Client: The target is a DUF3558 domain-containing protein from Nocardia. Its site mixes leucines and exposed tryptophans with charged and polar groups. How can a minibinder cover the greasy parts while satisfying the polar ones?

Target sequence: MRRLLTTPVKAICTLALAVAAAGCSGGSTPAPRPAVDDPNVLAGCGPLADAAIAAQLQASAARQQTSPTICTWKVDHPGGTTDLTYAWLANDTLMRDSELAAQQGYRIEKTVIKRFGAMYWRDPRDPGSCAVTAFDGGTVTWWVQNRDHAAQPDPCAAAMTLMQSTLAVDGI

Starting binder: MSTRTLTKEQLIKIAQKNGFSLLKKWDPDDDPILQIYPPEDDDNVIKVSLTDDDEEIVEANLPDVDD

This is the structural model for those sequences.
């Protein structure tokens, strides 16, 4: 008897939930199509989850920051905190990036990762900083910065490890 | 080139699609600075502080590019 009388109240609660879901879900429609079907796994924040980043760096934790504009993580290790930044660009900017970095006083070391052209670049005044940039259908960069500016853990080794893992996921 | 008013998120997305170069510098105050270079224009650097506020409105002098 009481259960039959609750139907009108349920309808009002349903409308409120439906309106909230409709108002909030406009941007969530792409969620039904998982990123695993996206042929460009390098776009956005790249293919490495927080746990994979932590494992690759032998760190206790990696946490992506809530600011989604450009992808950043804080990585915890026994000596302190390291910041990571990842960017993907749709165009081939590798050569220009090297020229601009050199103009800013960065030291450049050209290299190759498998068949991909790449470079290290670092500020010689900051032993805690290094970046690796590679071209694989787009220009991909990992920046590594130890917060204490110490040379350990080696930021160039960390950037290269992340890049190698990133490009290995894009098996194309 | 024209001055545009947009969010930091919109600016970075435009740069990612349109052949801009990105160079990150560590800000002395722990806010990283992103240097954004339009295609073929090394002298027109756009500097963006990478804070938690992606909705911050910025003014930038941009070439005619796809949004």
């Amino acid at each position: 008897m009481r259960r039959l009388l609750t139907t009108p109240v349920k309808a009002i609660c349903t409308l409120a939930l439906a309106v909230a879901a409709a108002g909030c879900s406009g941007g969530s429609t792409p969620a039904p199509r998982p990123a695993v079907d996206d042929p460009n796994v390098l776009a956005g924040c790249g293919p490495l989850a927080d746990a994979a980043i932590a494992a690759q760096l032998q760190a206790s934790a990696a946490r992506q920051q809530t600011s989604p504009t450009i992808c950043t993580w804080k990585v915890d290790h026994p000596g302190g905190t390291t910041d990571l930044t990842y960017a993907w660009l749709a165009n081939d900017t590798l050569m220009r990036d090297s020229e601009l970095a050199a103009q800013q006083g960065y030291r450049i070391e050209k290299t190759v990762i498998k068949r991909f052209g790449a470079m290290y670049w670092r500020d010689p005044r900051d032993p805690g900083s290094c970046a690796v940039t590679a071209f694989d259908g787009g220009t991909v960069t990992w920046w590594v910065q130890n917060r204490d500016h110490a040379a350990q853990p080696d930021p160039c080794a960390a950037a290269m490890t992340l890049m190698q893992s990133t490009l290995a996921v894009d098996g194309i | 080139m024209s001055t545009r008013t947009l969010t930091k998120e919109q600016l970075i997305k435009i740069a990612q699609k349109n052949g801009f170069s990105l160079l990150k510098k560590w800000d002395p105050d722990d806010d990283p600075i992103l240097q954004i270079y339009p295609p073929e224009d090394d002298d027109n650097v756009i500097k963006v502080s990478l804070t938690d506020d992606d909705e911050e409105i910025v003014e930038a002098n941009l070439p005619d590019v796809d949004d």

Consultant: All structures and binding effects here are computed, not measured. Initially, the binder's first helix meets target Thr69 and Leu89, its second strand lies against Trp121 and Trp143, and its Asp42 forms a salt bridge with target Arg96. Each round is compared with the parent, the best design so far.

Client: What does K24F, in that second strand, do?

Consultant: The modelled interaction gets stronger. Binder Lys24 hydrogen-bonds to target Thr85 and rests against it and Trp143. Phe24 gives up that bond but adds Trp121, Thr141 and a backbone hydrogen bond to Tyr106. A ring probably suits this tryptophan-lined patch better than a charge. This becomes the parent.

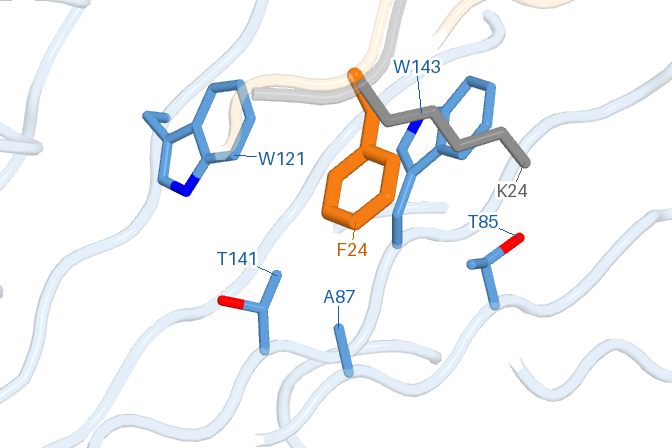
K24F by target Thr85, Trp121 and Trp143, with the old side chain gray, the new one orange and target residues blue. In every panel, a dashed line is a polar contact in that particular model; the text goes by what most predictions agree on, which may be fewer bonds.

Client: And S21A with D42G?

Consultant: The pair scores far below the parent. Binder Ser21 loses its hydrogen bond to target Asp97, and loop position 42 its salt bridge to Arg96. Both charges lose a partner, a plausible cost, though the mutations' shares cannot be separated.

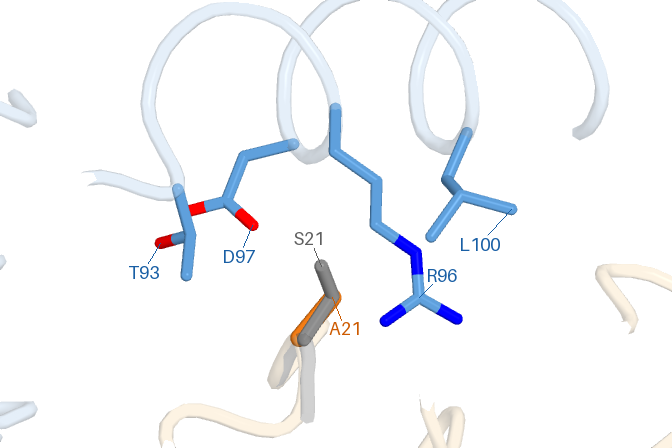
S21A near target Arg96, Asp97 and Leu100.

Client: What about F20M, Y37A and D41K?

Consultant: They are predicted to impair binding greatly. Binder loop positions 20 and 41 have little target contact either way. In the third strand, Ala37 loses tyrosine's packing on target Leu100 and its backbone bond to Arg96. The Asp42 salt bridge also goes, perhaps disturbed by the neighboring lysine.

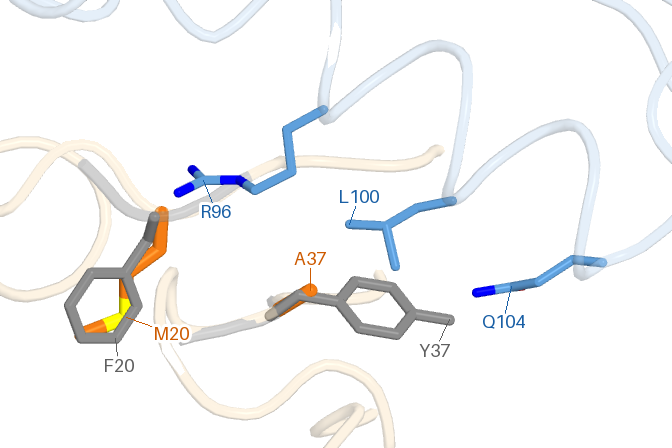
Y37A and F20M with target Arg96, Leu100 and Gln104.

Client: How do E9Y, Q16V and S21Q fare?

Consultant: They come out far behind in the prediction, with no reliable bound arrangement. In the parent's helix, Glu9 touches target Pro68, while Gln16 hydrogen-bonds to the backbone of Trp88, which a valine side chain cannot do. Ser21's bond to Asp97 is also at stake, so the cause is uncertain.

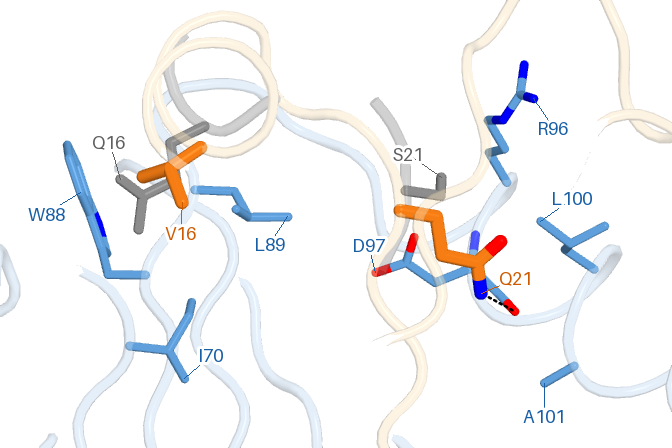
Q16V and S21Q with target Trp88, Leu89 and Asp97.

Client: And Y37F alone?

Consultant: It scores level with the parent, which stays. Phe37 keeps the backbone bond to target Arg96 and the packing on Leu100, so the hydroxyl appears dispensable.

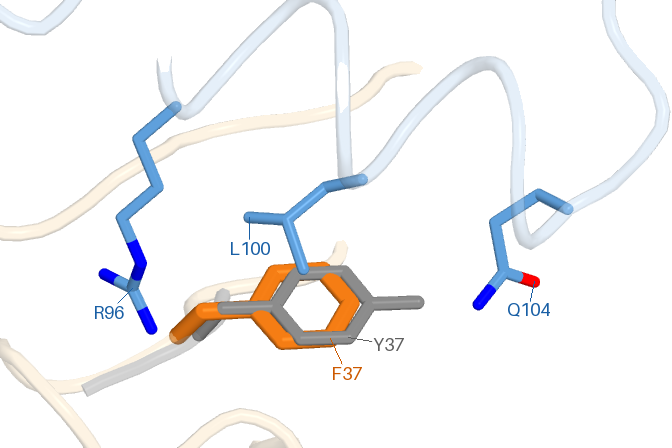
Y37F beside target Arg96, Leu100 and Gln104.

Client: What happens with S21H, L22V and L23W?

Consultant: The modelled interaction gets much weaker, and the binder's placement becomes uncertain. In the parent's second strand, Ser21 bonds to target Asp97, Leu22 covers Leu89, and Leu23 nestles against Leu100, Ala101 and Trp121. Two bulkier side chains may crowd this stretch, while valine shortens the reach between them.

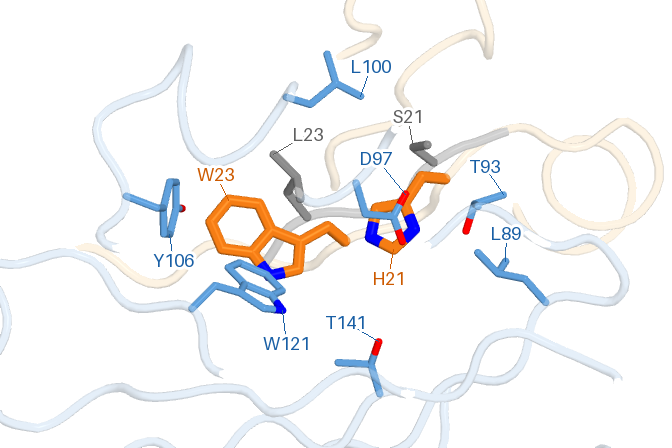
L23W and S21H, laid onto the parent's pose, near target Asp97, Leu100 and Trp121.

Client: And G19D with F24I?

Consultant: Together they are predicted to destabilize the complex. Binder loop residue 19 still hydrogen-bonds to target Asn91. Ile24 keeps Thr85 and Trp143 but loses Trp121, Thr141 and the bond to Tyr106. That fits a preference for the ring, although replacing a flexible glycine could also matter.

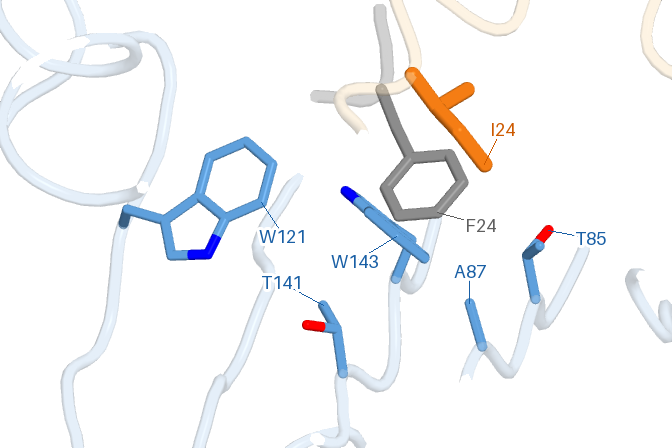
F24I among target Thr85, Trp121, Thr141 and Trp143.

Client: What does P39G do?

Consultant: It scores below the parent. Binder Pro39 only grazes target Arg96, yet with glycine there, Tyr37 and Pro38 lose their backbone bonds to that arginine and Asp42 loses its salt bridge. New bonds from Gly19 and Ser21 apparently do not compensate. Proline's rigidity probably holds this loop in shape.

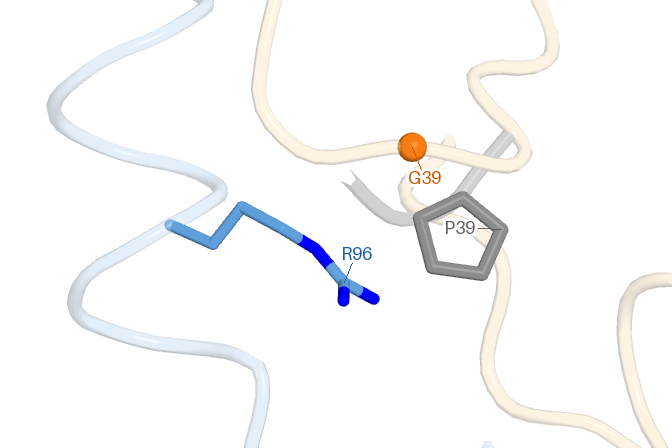
P39G beside target Arg96.

Client: And K25P?

Consultant: The modelled interaction weakens. The mutation removes binder Lys25's positive charge from near target Arg125, but neighboring Trp26 loses its packing on Trp143 and Arg147. Proline lacks a backbone NH and fits strands poorly, so local distortion may outweigh the relief.

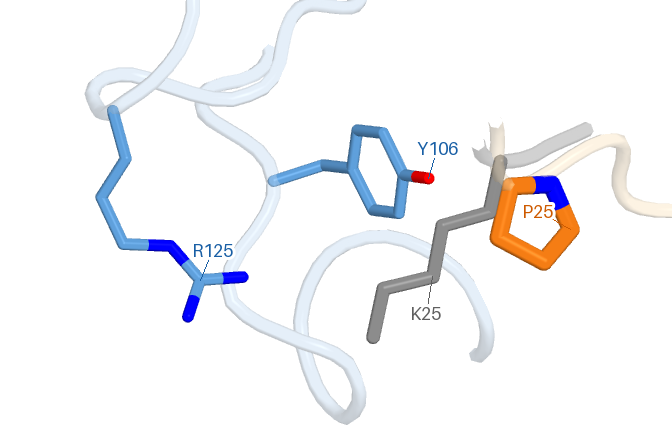
K25P near target Tyr106 and Arg125.

Client: What about K17P, K25E and Y37E?

Consultant: This variant falls far behind in the prediction. Binder Glu37 keeps tyrosine's contacts and adds a salt bridge to target Arg96, while Glu25 removes the repulsion with Arg125. Asp42 slips off Leu100, but the contacts hardly explain the drop. Pro17, at the interface's fringe, may disrupt the binder's helix.

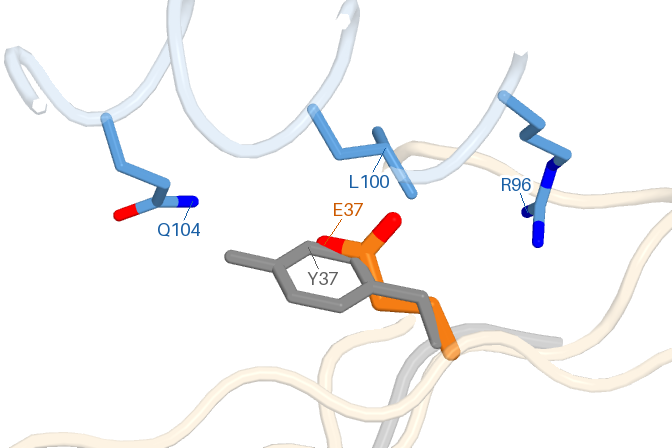
Y37E with target Arg96, Leu100 and Gln104.

Client: And L22G with L23K?

Consultant: They are predicted to destabilize the complex severely, leaving no dependable pose. Glycine removes the side chain covering target Leu89, and lysine brings a charge where leucine met Leu100, Ala101 and Trp121. Either could spoil this hydrophobic contact.

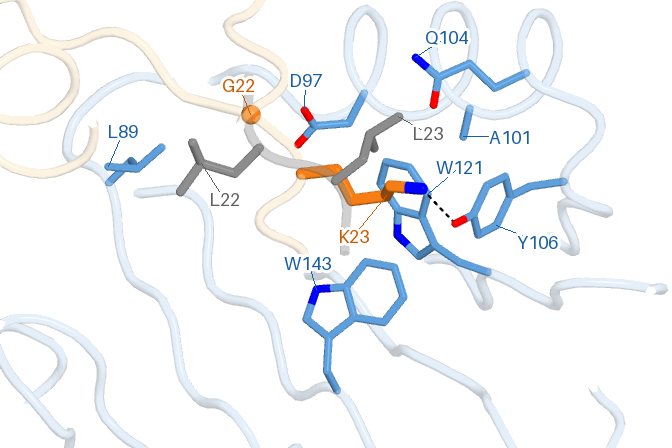
L23K and L22G near target Leu89, Ala101 and Trp121.

Client: How does D41P compare?

Consultant: Predicted binding is essentially unchanged, so the parent stays. Both residues merely brush target Arg96. Binder Pro39 gains a backbone bond to that arginine, without evident benefit.

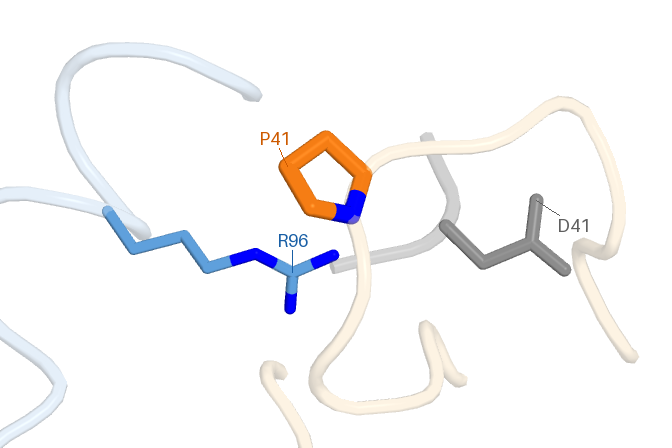
D41P beside target Arg96.

Client: And E40G with D52M?

Consultant: The pair comes out ahead in the prediction and becomes the parent. The contacts do not explain why: binder loop position 40 only skims target Arg96 before and after, and position 52 has no lasting contact.

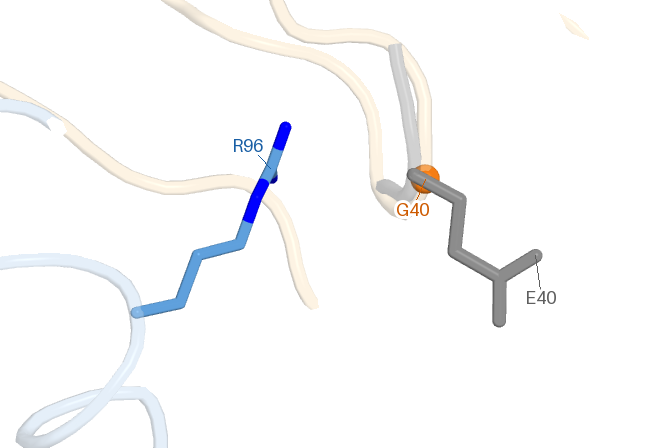
E40G near target Arg96.

Client: What do W26I, Y37F and K47E do?

Consultant: They are predicted to improve binding, and all are carried forward. Binder Ile26 keeps tryptophan's contacts with target Trp143 and Gln145 but drops Asp83 and Arg147. Target His149 trades packing with binder Pro28 for a hydrogen bond from Asp30. Phe37 preserves its contacts, and position 47 stays off the interface. Isoleucine favors strands, which may help, but no mutation can take sole credit.

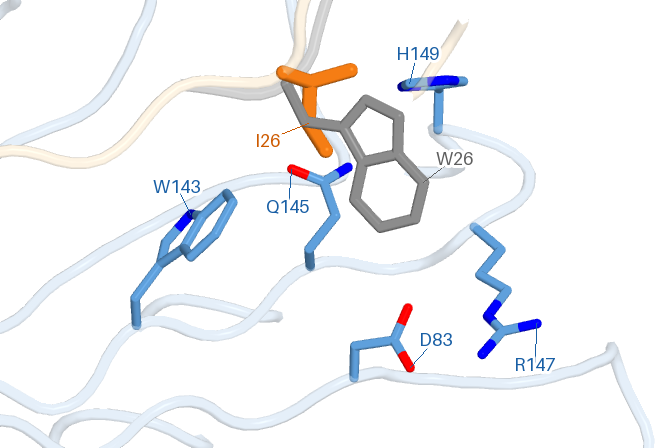
W26I with target Asp83, Trp143, Gln145, Arg147 and His149.

Client: And L23I, D42E and L50S?

Consultant: The modelled interaction becomes far weaker. Binder Ile23 keeps target Trp121 but shifts from Leu100 and Ala101 toward Asp97 and Tyr106. Glu42 keeps the charge without the Arg96 salt bridge, and the backbone bonds from Phe37 and Pro38 vanish too. In another loop, Ser50 gives up leucine's packing on Ile70 and Trp143. Shape seems to matter alongside chemical class, though the effects are entangled.

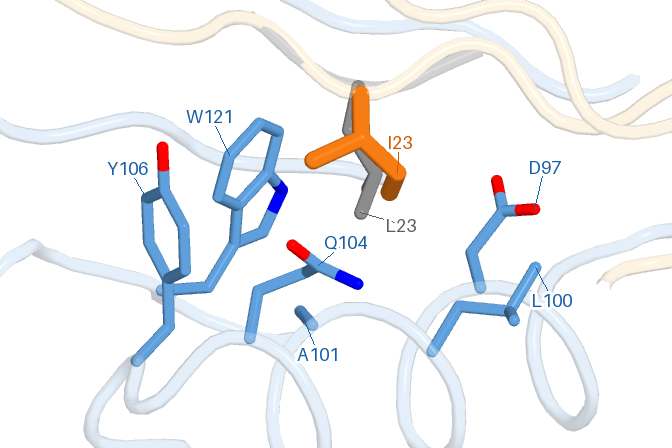
L23I among target Asp97, Leu100, Ala101, Tyr106 and Trp121.

Client: What about F37Y?

Consultant: It scores about the same as the parent, which is retained. Tyr37 keeps the contacts with target Arg96 and Leu100 and adds a hydrogen bond to Gln104. That bond may simply repay the cost of taking both groups out of water.

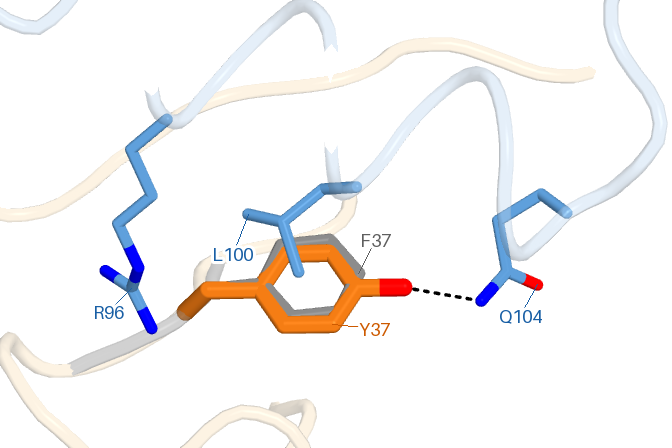
F37Y beside target Arg96, Leu100 and Gln104.

Client: Which design is best overall?

Consultant: The one carrying K24F, W26I, Y37F, E40G, K47E and D52M. It scores far above the start, with a confidently predicted interface.

Final binder: MSTRTLTKEQLIKIAQKNGFSLLFKIDPDDDPILQIFPPGDDDNVIEVSLTMDDEEIVEANLPDVDD

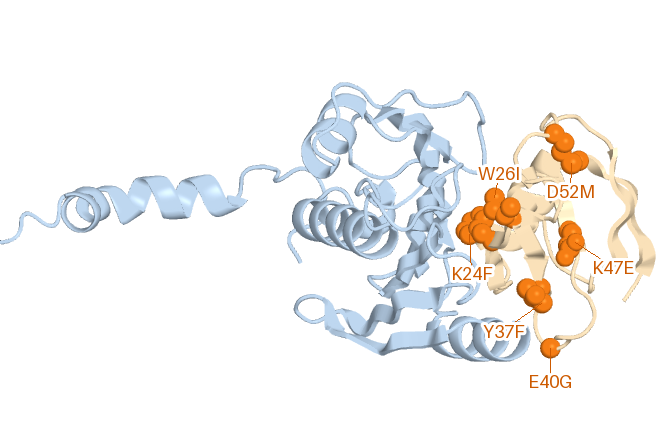
The final complex, with the target pale blue, the binder pale orange and side chains that differ from the start as orange spheres.

Client: So what does this target want?

Consultant: The predictions favor a hydrophobic strand framed by well-placed polar groups. The clearest preference is binder Phe24 against target Trp121 and Trp143. Position 37 takes either phenylalanine or tyrosine over Leu100, and isoleucine suffices at 26. Leucines at 22, 23 and 50 cover the remaining greasy surface, though the evidence for them comes from combined mutations.

The same caveat applies to binder Gln16 bonding to the target backbone, Ser21 to Asp97, and Asp42 to Arg96. Pro39 appears to hold the loop that grips that arginine.

The predictions argue against loosening that loop at 39, putting proline at 25, or combining changes of size or charge across 21 to 23. Extra hydrogen bonds alone bring no dependable gain: the favored binder fills the tryptophan patch while keeping its hold on Arg96 and Asp97.